# A Helical Minibinder Against a Moumouvirus F-box and FNIP Repeat Protein

## The chemical problem

Our target is the F-box and FNIP repeat-containing protein from a Moumouvirus, and its site asks for two things at once. One part is greasy and aromatic, and wants to be covered by side chains that shun water. Beside it runs a strand with backbone free to pair, flanked by charged lysines. The binder is a 79-residue minibinder, mostly helical, with a short strand of its own. Everything here, structures and outcomes alike, is a model's computed view of the interface; nothing was measured in a lab.

Target: MDFQYDDIWFIIINLLKDKDKVNLFTTCKYLRSFHNKIYYTDIHNYHKVKNLSFIKKINKIKYVDDGKEIPNIVNYLVITNFTFSVDIIPKNIKYLEMDLYKYFASKKFLTNKKVKIIITKPNIPSLSTINKYGGYLTPEGHGCGLLPRKFQNPNNY

Starting binder: NDLDELVEKAEKALYKLFEKIFKDKEKMELDDIPEEVLELIDDAFDAFYEALLENGDLEEAEEKFEKYIKKAEEKLAEQ

The two are predicted to dock like this:
């Protein structure tokens, strides 16, 4: 491959899906030299890419909330347990994914217009699971019932 | 017992609407849902909460909730 075609290859590579970029980079040494000069635009799981030297070339780094500190490079957050968590969403997050039921329970606390909300179809395995987090607080402070916003607001527990 | 039945009825109505919003999708952008549909769902929660907490009237709470969810379904069908 001749270096005078770099601009053409740069255009071709940027049109590929990330898996096809990687496959192309395995074919020869010249093409492999682009691997840290181009951006990867697909969603990649943080734990799979965290040790890559070119991690800053990955546009969407996904992290599923597990109660641990969210790495600063993460910009795509998946919320699976959205209680008391509005003020712990890092400012670097550009994409926030949650099920639609949790969205309505949490929307009052989602004030940042710059974050793109991705909603997923709620999975409803049983009515007992739905009732676990909805309703009024008992005197002991346990939440239950229909109103997820009450569960998300400590003063209404 | 009656509380549990009314809550279950309201929740079933809500998730039935969610199935209609997503159809065969598992994921979508929030911006793809008509804003009026989202507003009517929010109104359903507000009406349920108000009737239950201010009036202590669970039947009123469930009835108003379903009324707004039905309106949201109708608005969604117009799209």
């Amino acid at each position: 491959m001749d270096f005078q075609y770099d601009d053409i290859w740069f255009i071709i590579i940027n049109l590929l899906k990330d898996k096809d970029k990687v496959n192309l980079f395995t074919t020869c040494k010249y093409l492999r030299s682009f691997h840290n000069k181009i951006y990867y635009t697909d969603i990649h799981n943080y734990h799979k890419v965290k040790n890559l030297s070119f991690i800053k070339k990955i546009n969407k780094i996904k992290y599923v909330d597990d109660g641990k500190e969210i790495p600063n490079i993460v910009n795509y957050l998946v919320i699976t347990n959205f209680t008391f968590s509005v003020d712990i969403i890092p400012k670097n997050i550009k994409y926030l994914e949650m099920d639609l039921y949790k969205y309505f329970a949490s929307k009052k606390f989602l004030t940042n217009k710059k974050v793109k909300i991705i909603i997923t179809k709620p999975n409803i395995p049983s009515l007992s699971t739905i009732n676990k987090y909805g309703g009024y607080l008992t005197p002991e402070g346990h939440g239950c019932g229909l109103l997820p916003r009450k569960f998300q607001n400590p003063n209404n527990y | 017992n009656d509380l549990d039945e009314l809550v279950e009825k309201a929740e079933k109505a809500l998730y039935k609407l969610f199935e209609k919003i997503f159809k065969d999708k598992e994921k979508m952008e929030l911006d793809d849902i008509p804003e009026e549909v989202l507003e009517l769902i929010d109104d359903a929660f507000d009406a349920f909460y108000e009737a239950l907490l201010e009036n202590g009237d669970l039947e009123e709470a469930e009835e108003k909730f379903e009324k707004y969810i039905k309106k949201a379904e109708e608005k969604l069908a117009e799209q």

In the starting model, binder helix 1 lies over target Leu100, Tyr101 and Phe104. The binder's short strand pairs with the target strand around Ile119, and helix 2 reaches Phe104 and Leu147. This is our first incumbent.

## Glu26Arg and Tyr49Leu

Glu26Arg, in a loop, and Tyr49Leu, on helix 2, both within the binding region of the binder, are predicted to have a neutral influence on binding to the target. The incumbent stays. Residue 26 keeps its backbone pairing with target Lys121, whichever side chain it carries. Tyr49 rests on target Leu147, and the smaller Leu49 finds no lasting partner. The pose also shifts, so the contacts alone don't explain the even result.

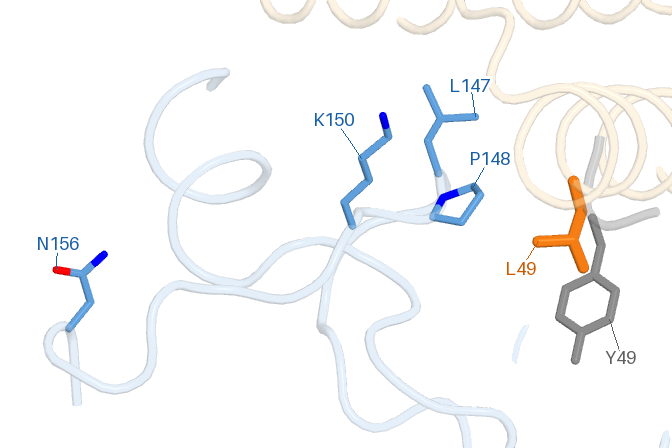
Tyr49Leu, with the old side chain in gray, the new one in orange, and the target's Leu147, Pro148 and Lys150 in blue. These views use one predicted model apiece and draw its polar contacts as dashes; the text goes by what most predictions agree on, which may be fewer bonds.

## Leu30Tyr and Asp46Glu

A curator's note here: with Leu30Tyr, in the loop after the strand, and Asp46Glu, on helix 2, in place, the binder plausibly binds the target far worse, by prediction. The incumbent stays. Leu30 nestles against target Tyr103, Ile117 and Ile119 and pairs with Ile117 through backbone. Asp46 forms a salt bridge with target Arg149. In the variant, the model can't settle on how either residue meets the target. Glutamate keeps the negative charge, so tyrosine's bulk is perhaps the likelier problem, though the pair was never separated.

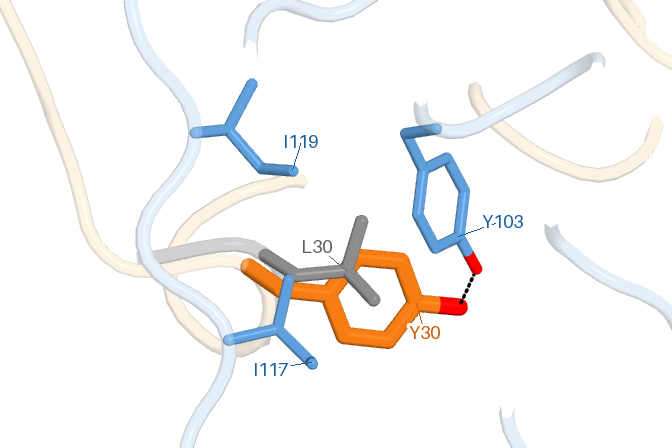
Leu30Tyr beside the target's Tyr103, Ile117 and Ile119.

## Tyr15Leu and Lys25Ser

Entry note: the Tyr15Leu (helix 1) and Lys25Ser (loop) variant is predicted to bind the target about as tightly as the incumbent, which stays. Tyr15 covers target Tyr101, Pro122 and Ile124; Leu15 keeps only Ile124. Residue 25 merely grazes target Lys121 before and after. Next door, binder Lys23 gains a backbone hydrogen bond to Lys121, which may offset some of the lost surface.

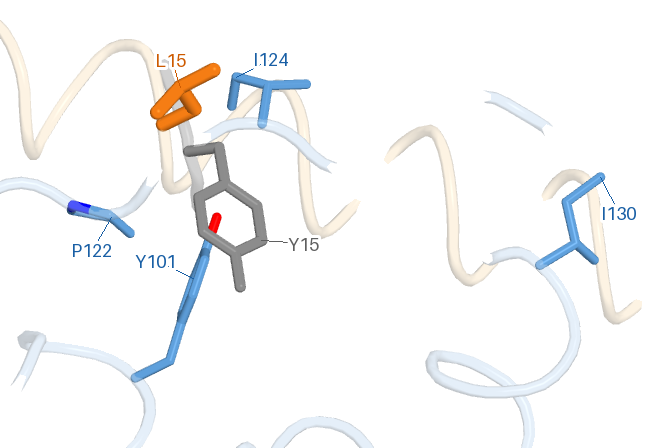
Tyr15Leu facing the target's Tyr101, Pro122 and Ile124.

## Glu11Leu and Leu53Phe

Glu11Leu, on helix 1, and Leu53Phe, near the end of helix 2, are predicted to have a neutral influence on binding to the target. The incumbent stays. Glu11 lies against target Ile130, and Leu11 adds Leu146, as a greasy side chain might. Residue 53 has no steady partner in either version. Elsewhere, Asp42 gains target Phe104 while Tyr49 loses Leu147, so the ledger looks roughly balanced.

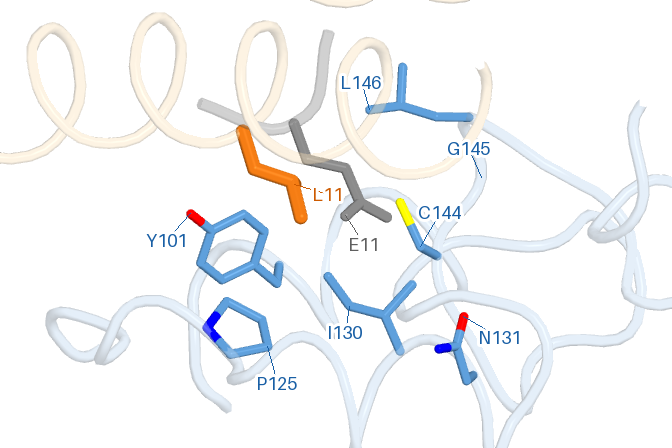
Glu11Leu near the target's Tyr101, Ile130 and Leu146.

## Tyr15Lys and Phe22Leu

With Tyr15Lys and Phe22Leu in place, both on helix 1, the binder plausibly binds the target the same, according to the prediction. The incumbent stays. Lys15 only brushes target Tyr101. Phe22 spans target Leu100, Ile119, Thr120 and Lys121, while Leu22 holds just Lys121. The binder's Glu19 also drops its salt bridge with Lys121. Against these losses, Val7 reaches target Leu127 and Glu11 gains a backbone hydrogen bond to Tyr101, perhaps enough to compensate.

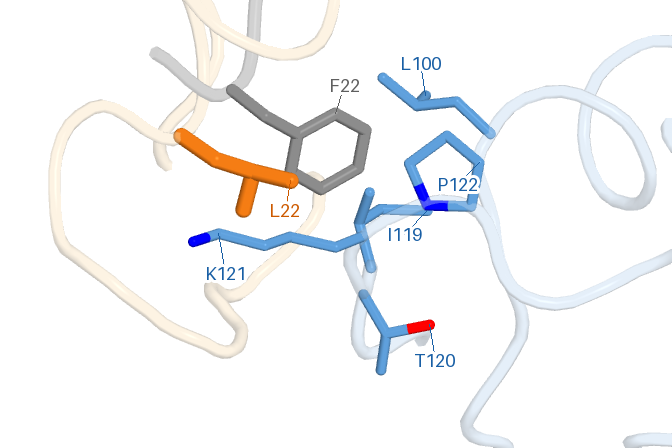
Phe22Leu beside the target's Leu100, Ile119, Thr120 and Lys121.

## Lys25Tyr and Met28Phe

Entry note: the Lys25Tyr (loop) and Met28Phe (strand) variant is predicted to bind the target far less tightly than the incumbent, which stays. Residue 25 touches target Lys121 only lightly either way. Phe28 keeps the backbone pairing with target Ile119 but loses Met28's side-chain packing there, and binder Ile33 lets go of Leu100 and Ile119. The larger aromatic ring may simply fit poorly.

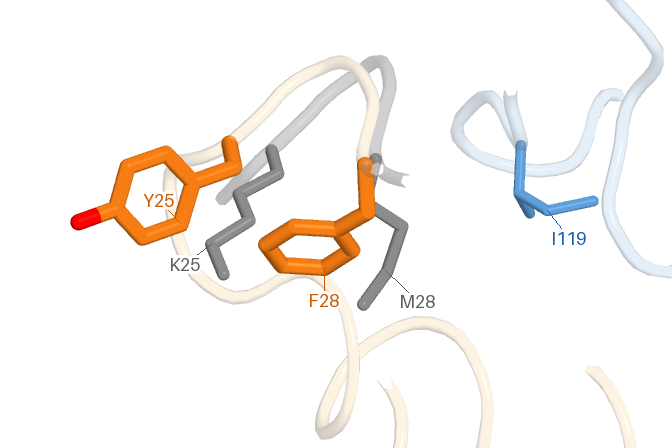
Met28Phe and Lys25Tyr, with the target's Ile119.

## Glu11Leu and Leu53Glu

Glu11Leu returns, now with Leu53Glu on helix 2, and this pair is predicted to favor binding to the target. The variant becomes the incumbent, carrying Leu11 and Glu53 forward. Leu11 swaps target Ile130 for Leu146, and Tyr15 picks up Asn123. Residue 53 still has no steady partner. Yet the earlier Leu11 variant differs from this one only in having Phe53, so the comparison favors glutamate there. A charged side chain may suit an exposed position better.

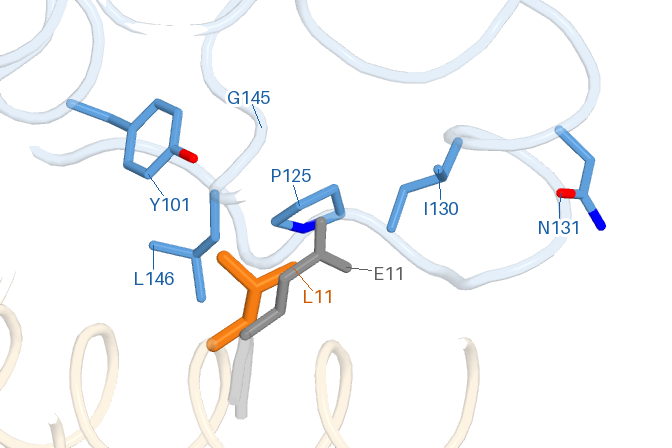
Glu11Leu near the target's Tyr101, Ile130 and Leu146.

## Leu11Asp and Phe22Tyr

With Leu11Asp and Phe22Tyr in place on helix 1, the binder plausibly binds the target worse, by prediction. The incumbent stays. Asp11 trades target Leu146 for Ser126 and Leu127, with a side-chain hydrogen bond to Leu127's backbone. Tyr22 likewise bonds to the backbone of Ile119 and Thr120, but gives up Leu100. Tyr15 loses Tyr101, Pro122 and Asn123. The new polar contacts apparently don't repay the lost greasy ones.

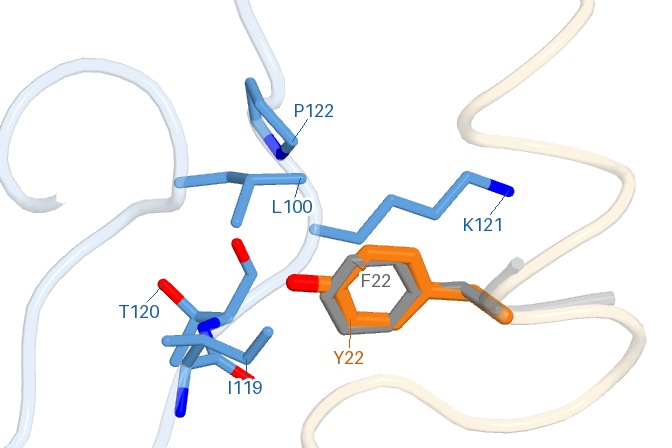
Phe22Tyr beside the target's Leu100, Ile119, Thr120 and Lys121.

## Phe22Leu and Phe45Arg

Entry note: the Phe22Leu (helix 1) and Phe45Arg (helix 2) variant is predicted to bind the target more tightly than the incumbent. It takes over, adding Leu22 and Arg45. Leu22 keeps target Thr120 and Lys121 but gives up Leu100 and Ile119. Arg45 still lies on Phe104 and Leu146, and its side chain adds a hydrogen bond to Phe104's backbone. Arginine can plausibly do both jobs, being long and polar-tipped. Leu3 and Val7 also gain contacts, and the two mutations' shares can't be split.

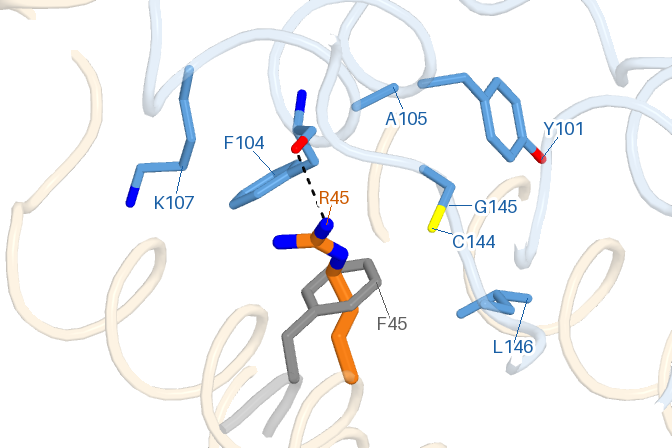
Phe45Arg near the target's Tyr101, Phe104 and Leu146.

## Val7Phe and Phe18Val

Val7Phe and Phe18Val, both on helix 1, are predicted to strongly disfavor binding to the target. The incumbent stays. Val7 touches target Leu127, Ile130 and Leu147; Phe7 keeps only Leu147. Phe18 covers Leu100, Tyr101, Phe104 and Pro122, and the much smaller Val18 loses Tyr101 and Phe104. Size looks mismatched at both positions, though neither was tested alone.

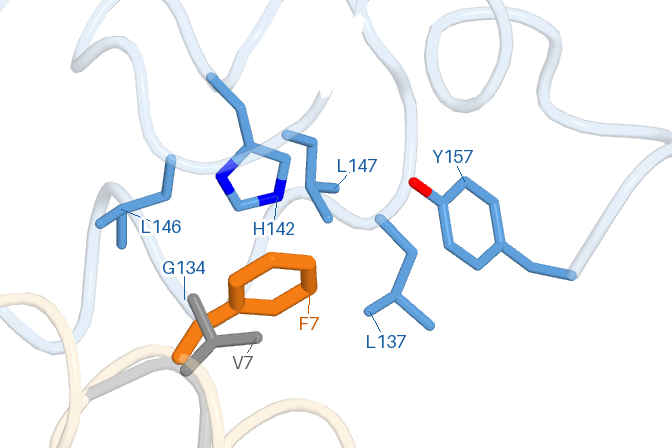
Val7Phe near the target's Leu146 and Leu147, with the old binder laid onto the new pose.

## Lys27Asp and Leu52Ile

With Lys27Asp, on the strand, and Leu52Ile, on helix 2, in place, the binder plausibly binds the target the same, the model suggests. The incumbent stays. Lys27 makes a salt bridge with target Glu97; Asp27 puts like charge near it, yet still rests on Ile118 and adds Thr120. Ile52 keeps Leu52's contacts with Pro148 and Phe151. The lost salt bridge may matter little here.

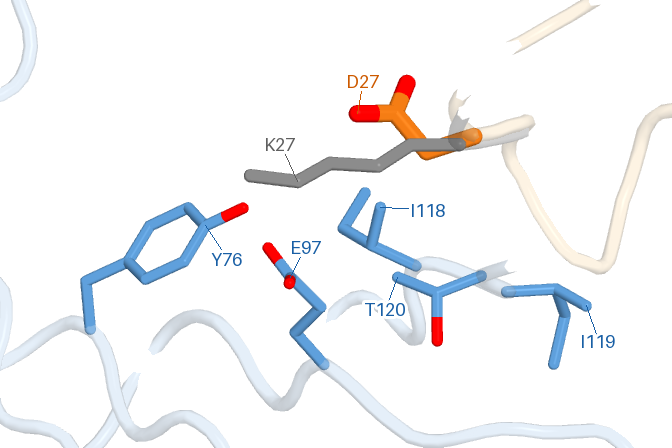
Lys27Asp beside the target's Glu97, Ile118 and Thr120.

## Phe18Met and Arg45Ile

Entry note: the Phe18Met (helix 1) and Arg45Ile (helix 2) variant is predicted to bind the target less tightly than the incumbent, which stays. Met18 keeps target Leu100, Tyr101 and Pro122 but loses Phe104. Ile45 still covers Phe104 and Leu146, but has no polar group to replace arginine's hydrogen bond. Either loss could contribute.

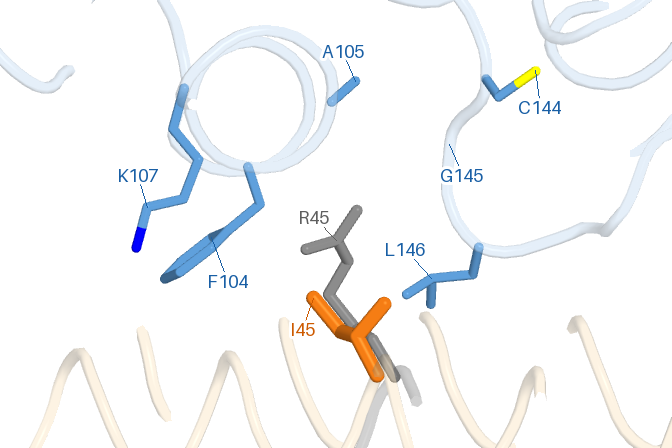
Arg45Ile near the target's Phe104 and Leu146.

## Leu30Pro and Arg45Leu

Leu30Pro, in the loop, and Arg45Leu, on helix 2, are predicted to disfavor binding to the target. The incumbent stays. Pro30 retains its packing on target Tyr103, Ile117 and Ile119 but loses the backbone pairing with Ile117. Leu45 holds Phe104, without arginine's hydrogen bond or its contact with Leu146. Lost hydrogen bonds at both positions are a reasonable suspicion.

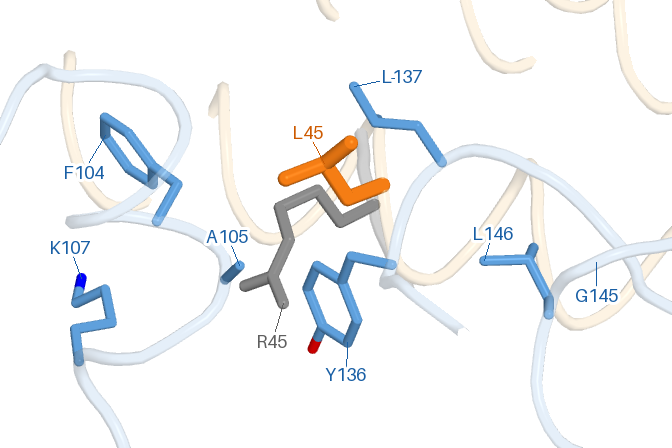
Arg45Leu near the target's Phe104 and Leu146.

## Leu22Ile and Met28Gln

With Leu22Ile, on helix 1, and Met28Gln, on the strand, in place, the binder plausibly binds the target far worse, by prediction. The incumbent stays. Ile22 keeps target Lys121 but drops Thr120, and Gln28 preserves the backbone pairing with Ile119. Farther along helix 1, Val7 loses Leu127 and Ile130, and Leu11 loses Ile124. The local changes are too small to explain so large a predicted drop.

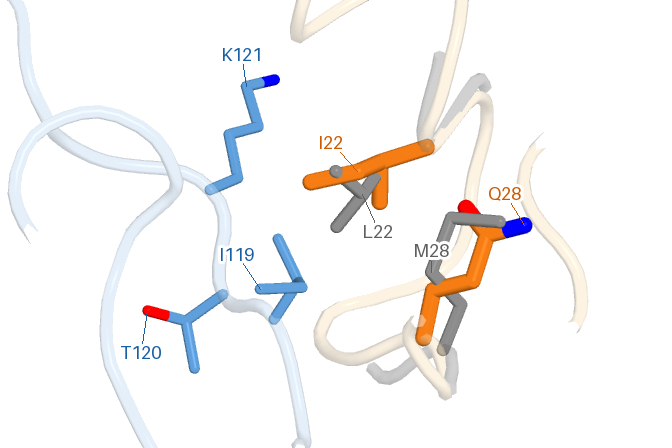
Leu22Ile and Met28Gln beside the target's Ile119, Thr120 and Lys121.

## Leu11Ala and Arg45Phe

Entry note: the Leu11Ala (helix 1) and Arg45Phe (helix 2) variant is predicted to bind the target far less tightly than the incumbent, which stays. Leu11 packs against target Tyr101, Ile124, Pro125, Ile130 and Leu146. Ala11 loses all of that, keeping only its backbone hydrogen bond to Tyr101. Phe45 holds Phe104 but loses Leu146 and the side-chain hydrogen bond. Alanine is probably too small to cover this surface.

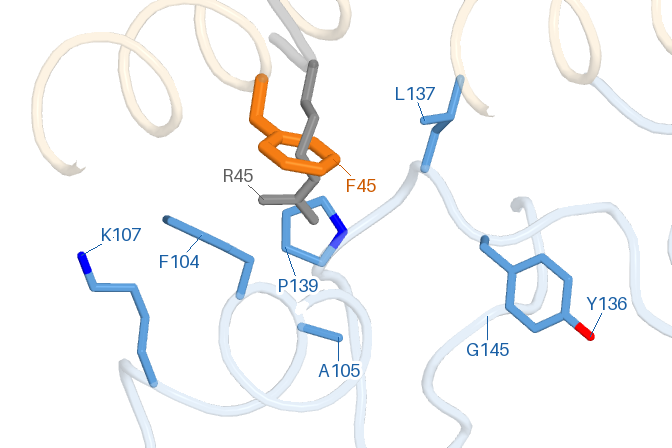
Arg45Phe near the target's Phe104 and Ala105.

## Leu22Glu and Phe65Val

Leu22Glu, on helix 1, and Phe65Val, on helix 3, are predicted to strongly disfavor binding to the target. The incumbent stays. Leu22 rests on target Thr120 and Lys121, while Phe65 only grazes Leu146. In the variant, the model finds no dependable placement for either. Putting a charge where a greasy side chain sat may be costly, even with Lys121 nearby.

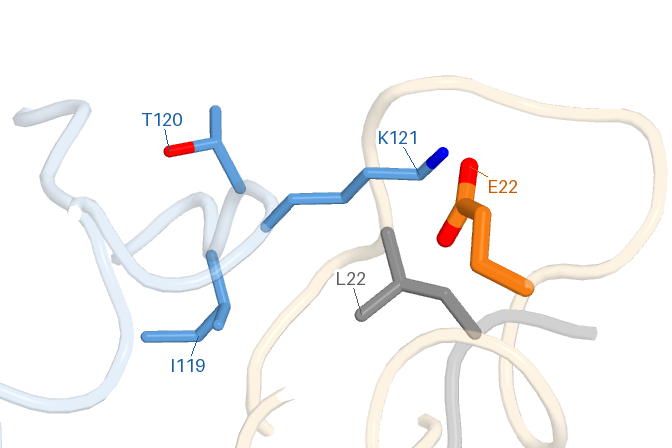
Leu22Glu beside the target's Ile119, Thr120 and Lys121.

## The final design

The overall best is therefore the incumbent with Glu11Leu, Phe22Leu, Phe45Arg and Leu53Glu, predicted to bind far better than the starting design.

Final binder: NDLDELVEKALKALYKLFEKILKDKEKMELDDIPEEVLELIDDARDAFYEALEENGDLEEAEEKFEKYIKKAEEKLAEQ

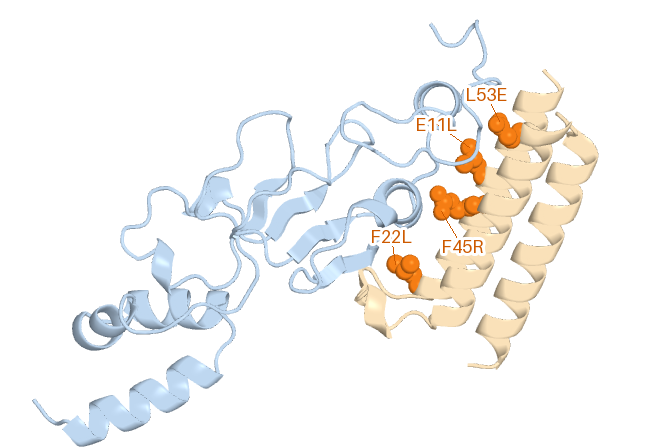
The whole final complex, with the target in pale blue, the binder in pale orange, and the side chains that differ from the start as orange spheres.

## What this target wants from a binder

The predictions favor a greasy helix 1. Leucine suits position 11, where aspartate and alanine both appear in weaker variants. Phenylalanine suits 18, over target Leu100, Tyr101 and Phe104, and valine suits 7. Leucine is the best supported choice at 22; tyrosine, isoleucine and glutamate all came in losing pairs. Position 15 seems more forgiving.

On the strand side, keep Met28 and Leu30, whose backbones pair with target Ile119 and Ile117. Bulk or proline at 30 looks risky, as does phenylalanine or glutamine at 28. The salt bridge from Lys27 seems dispensable.

On helix 2, position 45 wants a side chain that covers target Phe104 and also hydrogen-bonds, so arginine is favored over isoleucine, leucine or phenylalanine. At 53, glutamate is favored over phenylalanine when Leu11 is present. Most mutations came in pairs, so apart from that comparison, these lessons are leads to test one at a time.